Q: What is the starting design, and how does it sit?

A: It is an antibody Fv against a fungal Hypervirulence associated protein TUDOR domain-containing protein. All structures and binding outcomes here are computed predictions, not measurements.

Target: MSSPKYMEGQKVEYHPIGGEHSSRTSTSTGKIIRVITEPDAAGSARVTVNASPHDPRYEIENDNTGKRSAVKEDNIERAIE

Starting design: VH: QVQLVQSGAEVKKPGSSVKVSCKASGGSLSYQIVSWVRQAPGQGLEWMGWIVQYFGKSNYAQKFQGRVIITADESSNTAYMELNSLKSEDTAVYYCAKRANYSSRSRSSESFFVLGIWGQGTMVTVSS VL: DIVLTQTPLSLPVSLGDQASISCRSSQSLLDSSGNNELHWYLQKPGQSPKLLIYKASNRASGVPDRFSGSGSGTDFTLKISRVEAEDLGVYFCSQNLQVFRYTFGAGTKLELK

This is the structural model for those sequences.
């Protein structure tokens, strides 16, 4: 399935820090605020992410902390709503 | 920066169909959700549905299931709303709308999924 | 579906009056993050709706400070401290607790006596 796989407004289970391809890192849940497909600043810290249509970033608002961070698609485990 | 421009007013007979267009400028609609909302004369606003073109995904309010078809065309950066089997109560102004885009300079708490950008509206009159 | 009930439906005023408009929701509009997903729009005659207040109490960019929103859960209020001529029109509350699934109140027409 080609990127992007997820759309704004989806609830997801994801790894906010590192953890892609790792079953040992903890996951969080959150809501995708936007899908980023070009270079842009993202998250509460406004970190520049080098996104493209085939390598998107997902700005996600964490359900527990309310903080926003941008993650790669591989950091998203699944849509949950 | 993004602007939504809709097609012109239409007069239709009961039982016919109408297709309203919503062309975007100043940004691509490919990954954006475009919503459709209508307003009968002197009445309130009523959400009809939305589309995201890239995912080929749309969602309709239950009231309009089976009568509304919302589509989009990437090459023209245009969304469409088609309403079939028109009745006199379908006389309304039809709006397309989307969330306001924010730049990296926007405050993160401002207008997330609120409809901040609206087309000018398309009057559809259904009369015999 | 979530029903929004606005009162009053018509609000005649003189310029300079205070105005208060109520919106009551059939369900709580608090999301899991503690945000009230209740928003206010103004629609002037012949125009599209324009956002005034988002998430119950936050003014949209360019909205004068005479507009304020308050409330939480099911009961919300929009106040205008001193009505000006450009404030006349129809005010709608709206909710999107389920993202991109909107409902709207019936509107309150703010008009001159």
């Amino acid at each position: 399935m080609s990127s992007p796989k997820y759309m704004e407004g989806q609830k997801v289970e994801y790894h906010p820090i590192g953890g892609e391809h790792s079953s040992r890192t903890s996951t969080s849940t959150g809501k995708i605020i936007r899908v980023i497909t070009e270079p842009d600043a993202a998250g509460s810290a406004r970190v520049t992410v080098n996104a493209s249509p085939h390598d998107p970033r997902y700005e996600i608002e964490n359900d527990n902390t309310g903080k926003r961070s941008a993650v790669k698609e591989d950091n998203i485990e699944r849509a949950i709503e | 920066q993004v602007q939504l421009v809709q097609s012109g007013a239409e007069v239709k007979k009961p039982g016919s169909s109408v297709k309203v267009s919503c062309k975007a400028s100043g940004g691509s609609l490919s990954y954006q959700i475009v919503s459709w909302v209508r307003q009968a004369p002197g009445q309130g606003l009523e959400w009809m549905g939305w589309i995201v073109q890239y995912f080929g995904k749309s969602n309709y309010a239950q009231k309009f299931q089976g009568r509304v078809i919302i589509t989009a065309d990437e090459s023209s950066n245009t969304a469409y709303m088609e309403l079939n089997s028109l009745k006199s109560e379908d006389t309304a102004v039809y709006y397309c709308a989307k969330r306001a885009n924010y730049s990296s300079r926007s405050r993160s708490s401002e207008s997330f999924f609120v409809l901040g950008i609206w087309g000018q509206g398309t009057m559809v009159t259904v009369s015999s | 579906d979530i029903v929004l009930t606005q009162t009053p439906l018509s609000l005649p005023v003189s310029l300079g009056d205070q105005a208060s408009i109520s919106c009551r929701s059939s369900q709580s509009l608090l999301d899991s993050s503690g945000n009230n997903e209740l928003h206010w729009y103004l629609q002037k005659p012949g125009q599209s709706p324009k956002l005034l207040i988002y998430k119950a109490s936050n003014r949209a960019s360019g909205v004068p400070d005479r507009f304020s929103g308050s409330g939480s859960g099911t009961d919300f209020t929009l106040k205008i401290s001193r009505v000006e001529a450009e404030d006349l029109g129809v005010y709608f509350c709206s909710q999107n607790l389920q993202v991109f699934r909107y409902t709207f109140g019936a509107g309150t027409k703010l008009e001159l006596k």

Numbering runs sequentially along each chain, and binder residues are marked heavy or light. Heavy CDR-H1 and CDR-H2 cover the target's loop from Ser3 to Glu8. CDR-H3 reaches across the strands bearing target Ile33, Arg34 and Arg68, while light CDR-L3 meets target Glu8, Gly9 and Lys31.

Q: The first round changes heavy Glu110 to Lys, light Ser33 to Ala and light Val99 to Leu. Is binding worse?

A: No, it is predicted to be better, and this becomes the parent sequence. Light Leu99 keeps valine's contacts with target Gly9 and Lys31. Heavy Lys110 now grazes target Arg68, and light Ala33 brushes target Glu61 and Gly66 instead of Asp63. Heavy Phe112 gains contact with target Ile33, so the fit may be snugger, but no single mutation can take the credit.

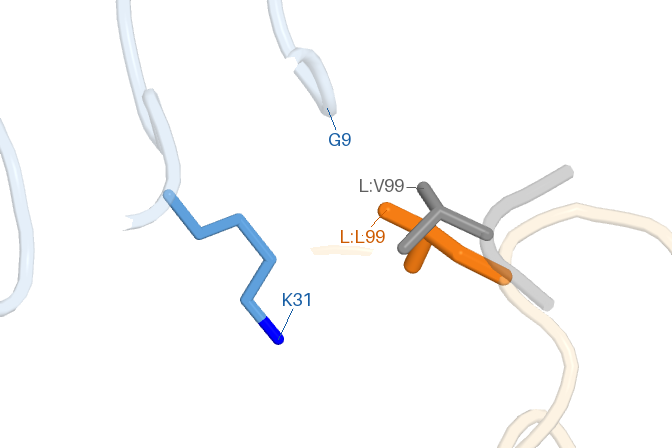
Light Val99 to Leu beside target Gly9 and Lys31, with the old side chain gray, the new one orange and target residues blue. The close-ups each come from a single predicted structure, whose polar contacts are dashed; the text goes by what most predictions agree on, which may be fewer bonds.

Q: Would ordering heavy Phe113 to Ile with light Leu99 to Tyr give me a better binder?

A: No, a far worse one is predicted, with no reliable placement. Heavy Phe113 in CDR-H3 lies against target Glu8, Gly9, Lys31 and Ile33, and light Leu99 shares that patch. Removing one ring and adding another nearby may spoil the fit.

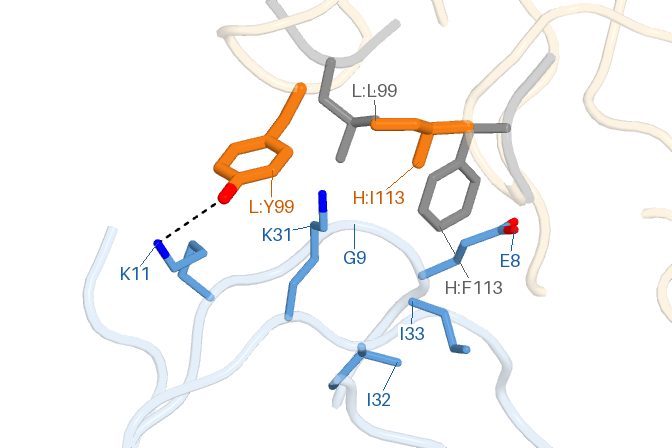
Heavy Phe113 to Ile and light Leu99 to Tyr near target Gly9, Lys31 and Ile33.

Q: Is heavy Tyr54 to Met with light Leu99 to Asp a gain, a loss or neutral?

A: A large predicted loss, leaving the pose uncertain. Heavy Tyr54 in CDR-H2 hydrogen-bonds to the backbone of target Ser3 and rests on Pro4. Methionine lacks its hydroxyl and ring, while aspartate puts charge where leucine made a nonpolar contact. Either could hurt.

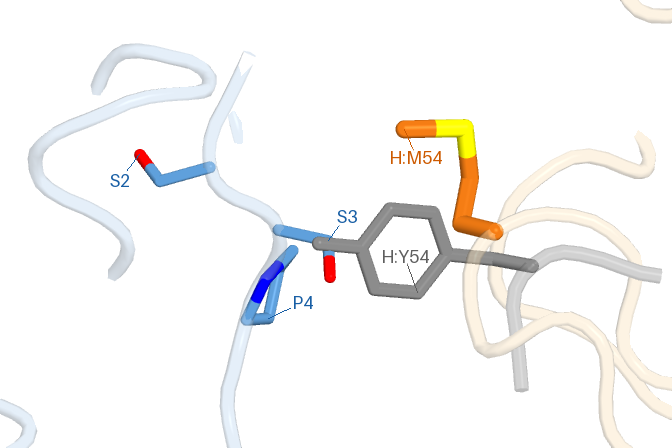
Heavy Tyr54 to Met beside target Ser2, Ser3 and Pro4.

Q: What's the outcome of heavy Ser106 to Asp with light Ala60 to Val?

A: No meaningful shift is predicted, so the parent sequence stays. Neither original residue holds a steady contact. Heavy Asp106 only skims target Arg46, light Val60 remains uninvolved, and heavy Ser104 loses its backbone hydrogen bond to that arginine at no evident cost.

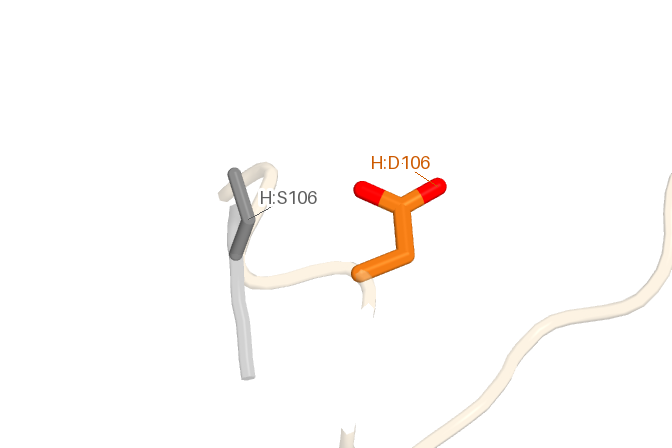
Heavy Ser106 to Asp, with no target residue close enough to draw.

Q: Is the binder worse after heavy Tyr54 to Asp and heavy Phe113 to Leu?

A: Yes, far worse in the prediction, and it cannot be placed reliably. Two rings go at once, one from target Pro4 and one from the patch around target Gly9. The smaller replacements probably cannot cover those surfaces.

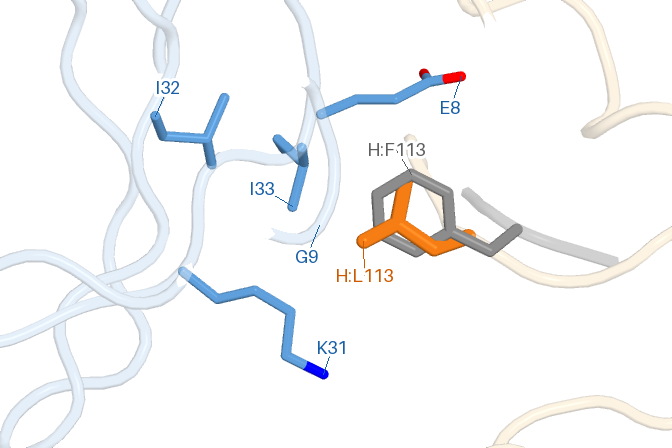
Heavy Phe113 to Leu near target Glu8, Gly9, Lys31 and Ile33.

Q: Would heavy Lys57 to Leu, heavy Ser103 to Glu and light Ser32 to Lys make a better binder?

A: No, the expected result is much worse, without a dependable pose. The original residues only brush target Met7, Arg46 and Asp63, respectively. The replacements look complementary on paper, and the contacts do not explain the loss.

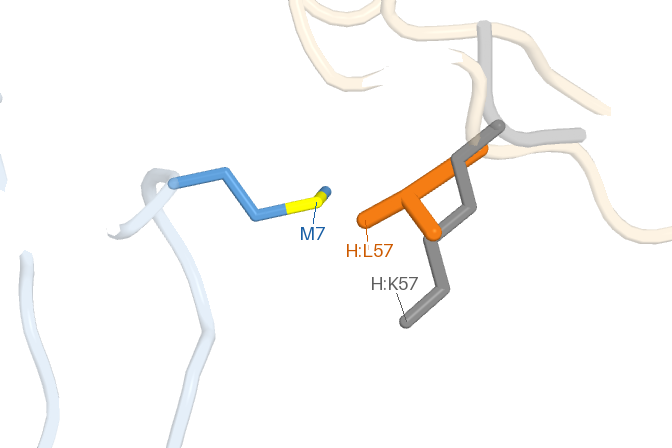
Heavy Lys57 to Leu near target Met7, with the variant laid onto the earlier pose.

Q: How would you label heavy Ser104 to Asn, heavy Phe113 to Glu and light Asp31 to Leu?

A: As a large predicted loss, with the binding position unresolved. Heavy Ser104 hydrogen-bonds to target Asp40 and Arg46 and touches Ala41, while light Asp31 grazes target Lys31. Replacing heavy Phe113 with an acid near target Glu8 is a plausible cause, though not isolated.

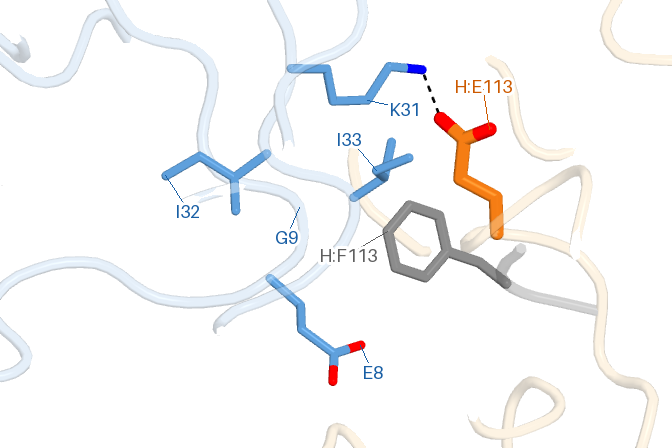
Heavy Phe113 to Glu near target Glu8, Gly9, Lys31 and Ile33.

Q: What comes of heavy Arg99 to Phe with heavy Ser104 to Glu?

A: A steep reduction in predicted binding, and no trustworthy pose. Heavy Arg99 forms a salt bridge with target Glu8 and a hydrogen bond to the backbone of target Ile33. Phenylalanine can do neither, and heavy Glu104 may also repel target Asp40.

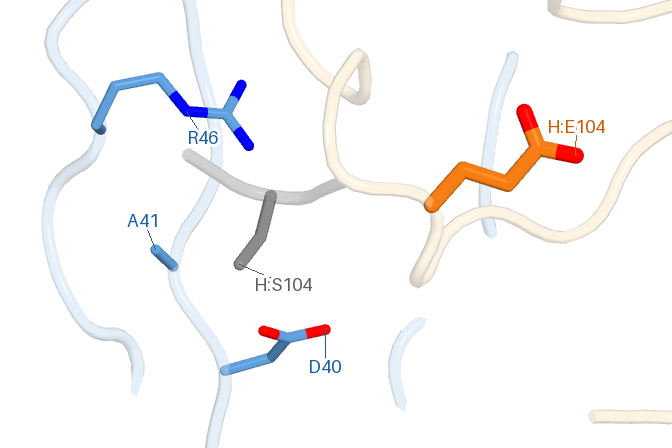
Heavy Ser104 to Glu near target Asp40, Ala41 and Arg46, with the variant laid onto the earlier pose.

Q: Is binding worse with heavy Tyr54 to Phe, heavy Phe112 to Trp and light Leu99 to Tyr?

A: Yes, it is predicted to be worse. Heavy Trp112 keeps its contacts with target Ile33 and Arg68 and adds a hydrogen bond to Glu61. But heavy Phe54, lacking a hydroxyl, loses the bond to target Ser3, and light Tyr99 leaves target Lys31 and only skims Gly9. Heavy Ser104 also releases target Asp40. These losses seem to outweigh the new bond.

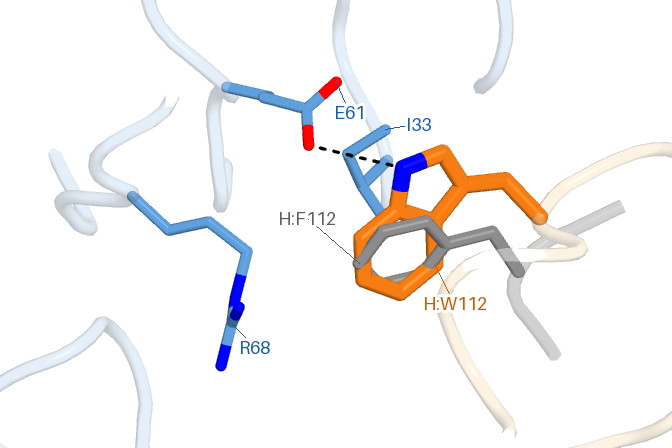
Heavy Phe112 to Trp beside target Ile33, Glu61 and Arg68.

Q: Would ordering light Ser32 to His, light Leu99 to Gln and light Phe100 to Val improve things?

A: No, that binder is predicted to be far worse, and its placement is unclear. Light Ser32 only brushes target Asp63, but light Leu99 and Phe100 both cover target Gly9. Making one polar and shrinking the other probably weakens that nonpolar cover.

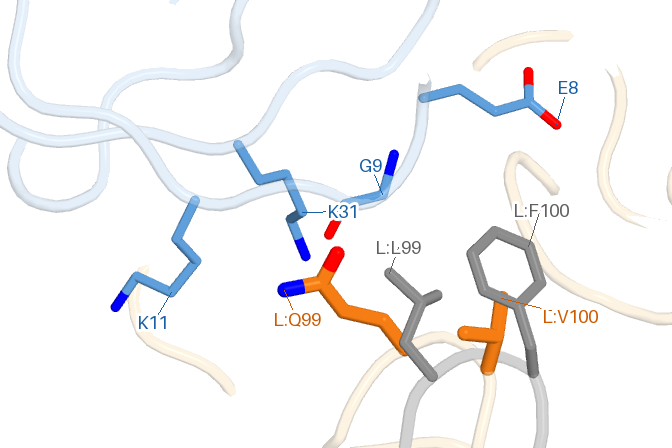
Light Leu99 to Gln and light Phe100 to Val near target Glu8, Gly9, Lys11 and Lys31.

Q: Is heavy Phe113 to Leu alone a gain, a loss or neutral?

A: A predicted loss. Leucine holds none of the ring's contacts steadily. Light Leu99 also trades target Gly9 for Lys11, and heavy Phe112 and Ser104 lose their packing against target Arg68 and Ala41. Hydrophobicity alone seems insufficient, and the flat ring may also brace its neighbors. The larger drop when this mutation accompanies heavy Tyr54 to Asp suggests that both do harm.

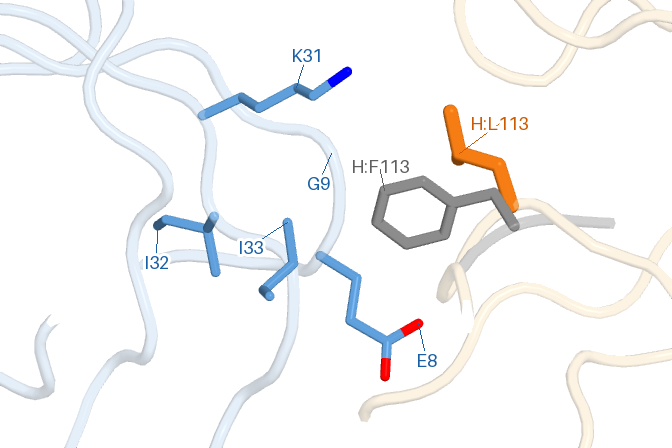
Heavy Phe113 to Leu beside target Glu8, Gly9, Lys31, Ile32 and Ile33.

Q: What's the outcome of heavy Asn101 to His?

A: A predicted improvement, making this the parent sequence. Neither residue contacts the target steadily. Next door, heavy Tyr102 gains packing against target Glu59, while heavy Ser104 lets go of target Asp40 and Ala41. The benefit may be indirect, through the shape of CDR-H3.

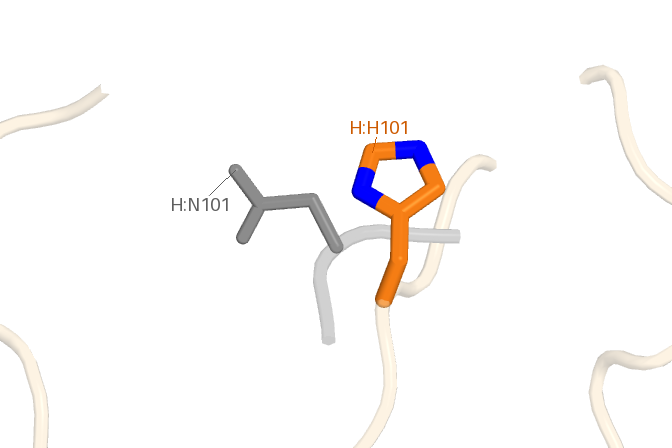
Heavy Asn101 to His, with no target residue near enough to show.

Q: Is the binder worse after heavy Arg107 to Pro and heavy Ser108 to Gly?

A: No, predicted binding is about the same, and neither is kept. Proline removes a positive charge near target Arg46, and heavy position 108 still has no steady contact. Heavy Ser104 gains a hydrogen bond to the backbone of target Gly43, but heavy Lys110 approaches the like-charged target Arg68, so the effects may cancel.

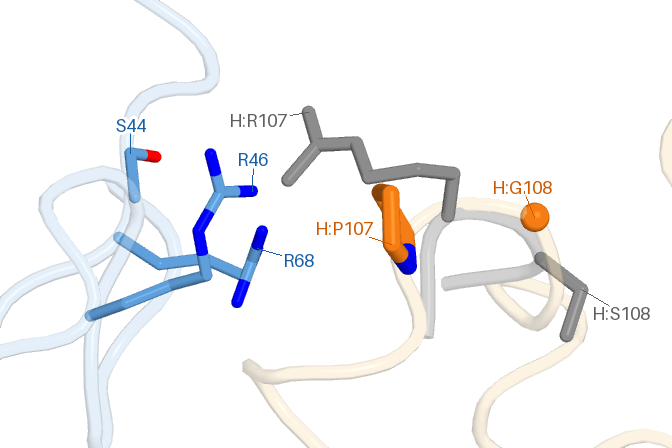
Heavy Arg107 to Pro and heavy Ser108 to Gly near target Ser44, Arg46 and Arg68.

Q: Would heavy Tyr102 to Asn, heavy Ser109 to Arg and light Ser32 to Asn give me a better binder?

A: No, a far worse one is expected. Heavy Tyr102 lies against target Ile33, Arg34 and Glu59 and hydrogen-bonds to Glu59 and Arg68. The shorter asparagine keeps none of this, and heavy Arg99 loses its bond to target Ile33. The other two positions still only graze target Arg68 and Asp63, making the missing tyrosine the likeliest cause.

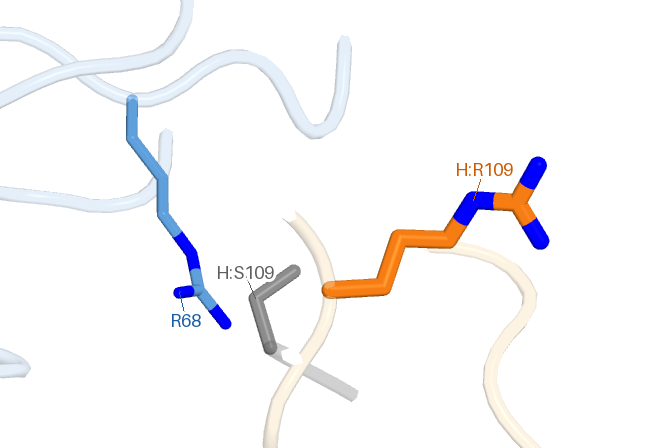
Heavy Ser109 to Arg beside target Arg68.

Q: How would you label heavy Gln32 to Thr, heavy Arg99 to Asn and heavy Ser108 to Gly?

A: A large computed loss. Heavy Thr32 and Asn99 both hydrogen-bond to target Glu8, but arginine's salt bridge and its bond to target Ile33 are gone. Heavy Ile33 also loses hold of target Glu8. Neutral hydrogen bonds seem a poor substitute for arginine's charge and reach.

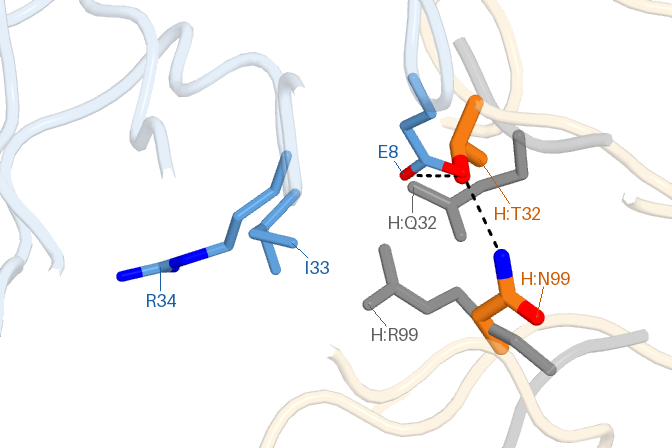
Heavy Arg99 to Asn and heavy Gln32 to Thr near target Glu8, Ile33 and Arg34.

Q: What comes of heavy Ser108 to Gly with light Glu37 to Val?

A: A large predicted reduction. Heavy Gly108 gains a backbone hydrogen bond to target Arg68, yet heavy Tyr102, Phe112 and Phe113 lose packing against target Glu59, Ile33 and Lys31, respectively. Light position 37 has no steady target contact either way. Since the glycine is tolerated alongside heavy Pro107, light Glu37 may support the loops indirectly, though that is uncertain.

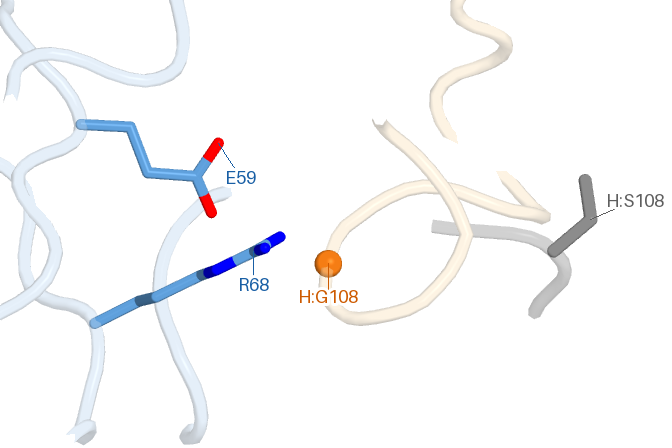
Heavy Ser108 to Gly near target Glu59 and Arg68, with the old binder laid onto the new pose.

Q: Is binding worse after heavy Ile33 to Thr and light Leu99 to Val?

A: No, it is predicted to be better, and both are kept. In CDR-H1, heavy Thr33 gives up isoleucine's packing against target Met7 and Glu8, but keeps the backbone bond to Glu8 and adds another through its hydroxyl. Heavy Lys57 settles against target Met7. Light Val99, the starting residue, regains target Lys31, while light Phe100 leaves target Gly9. Either mutation could be responsible.

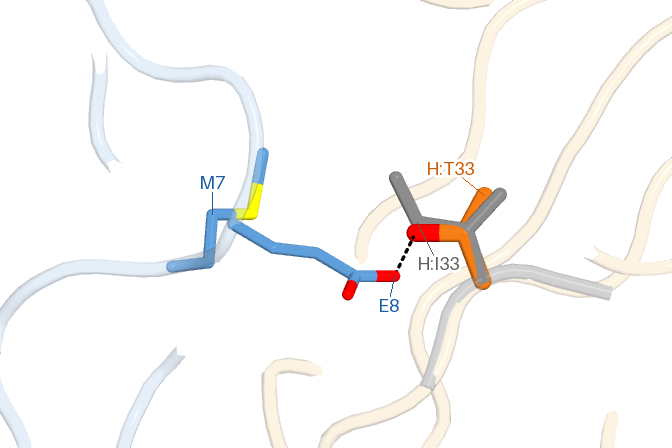
Heavy Ile33 to Thr beside target Met7 and Glu8.

Q: Which design is best overall?

A: This last one, carrying heavy Thr33, His101 and Lys110 and light Ala33. It is predicted to bind far better than the start, with moderate confidence in the interface.

Final design: VH: QVQLVQSGAEVKKPGSSVKVSCKASGGSLSYQTVSWVRQAPGQGLEWMGWIVQYFGKSNYAQKFQGRVIITADESSNTAYMELNSLKSEDTAVYYCAKRAHYSSRSRSSKSFFVLGIWGQGTMVTVSS VL: DIVLTQTPLSLPVSLGDQASISCRSSQSLLDSAGNNELHWYLQKPGQSPKLLIYKASNRASGVPDRFSGSGSGTDFTLKISRVEAEDLGVYFCSQNLQVFRYTFGAGTKLELK

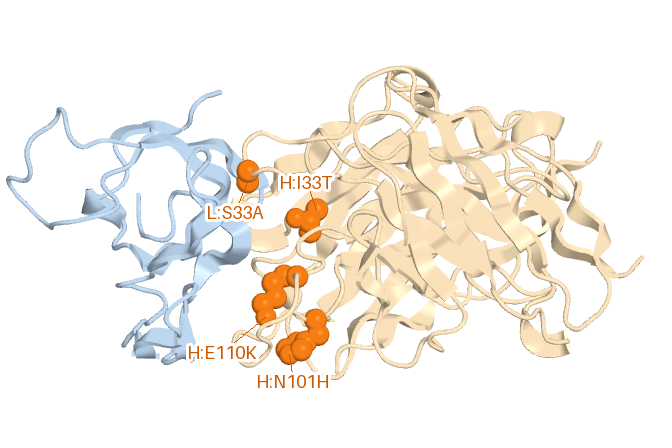
The whole final complex, with the target pale blue, the binder pale orange and side chains that differ from the start as orange spheres.

Q: What does this target want from a binder?

A: The predictions favor polar partners for target Glu8: a long positive side chain at heavy 99, and possibly a small hydroxyl at heavy 33. They favor phenylalanine at heavy 113 over target Gly9, Lys31 and Ile33, flanked by valine or leucine at light 99 and a ring at light 100. Tyrosine suits heavy 54 and 102, apparently by combining packing with hydrogen bonds, and histidine at heavy 101 seems to help indirectly. Heavy Trp50, Val52 and Phe55 cover target Met7, though none is varied here.

Heavy 106 to 108 appear more forgiving, but new bonds there bring no clear predicted gain. The predictions argue against shrinking the contact rings, removing heavy Arg99, or placing polar or bulky residues at light 99, although most of that evidence comes from combined mutations.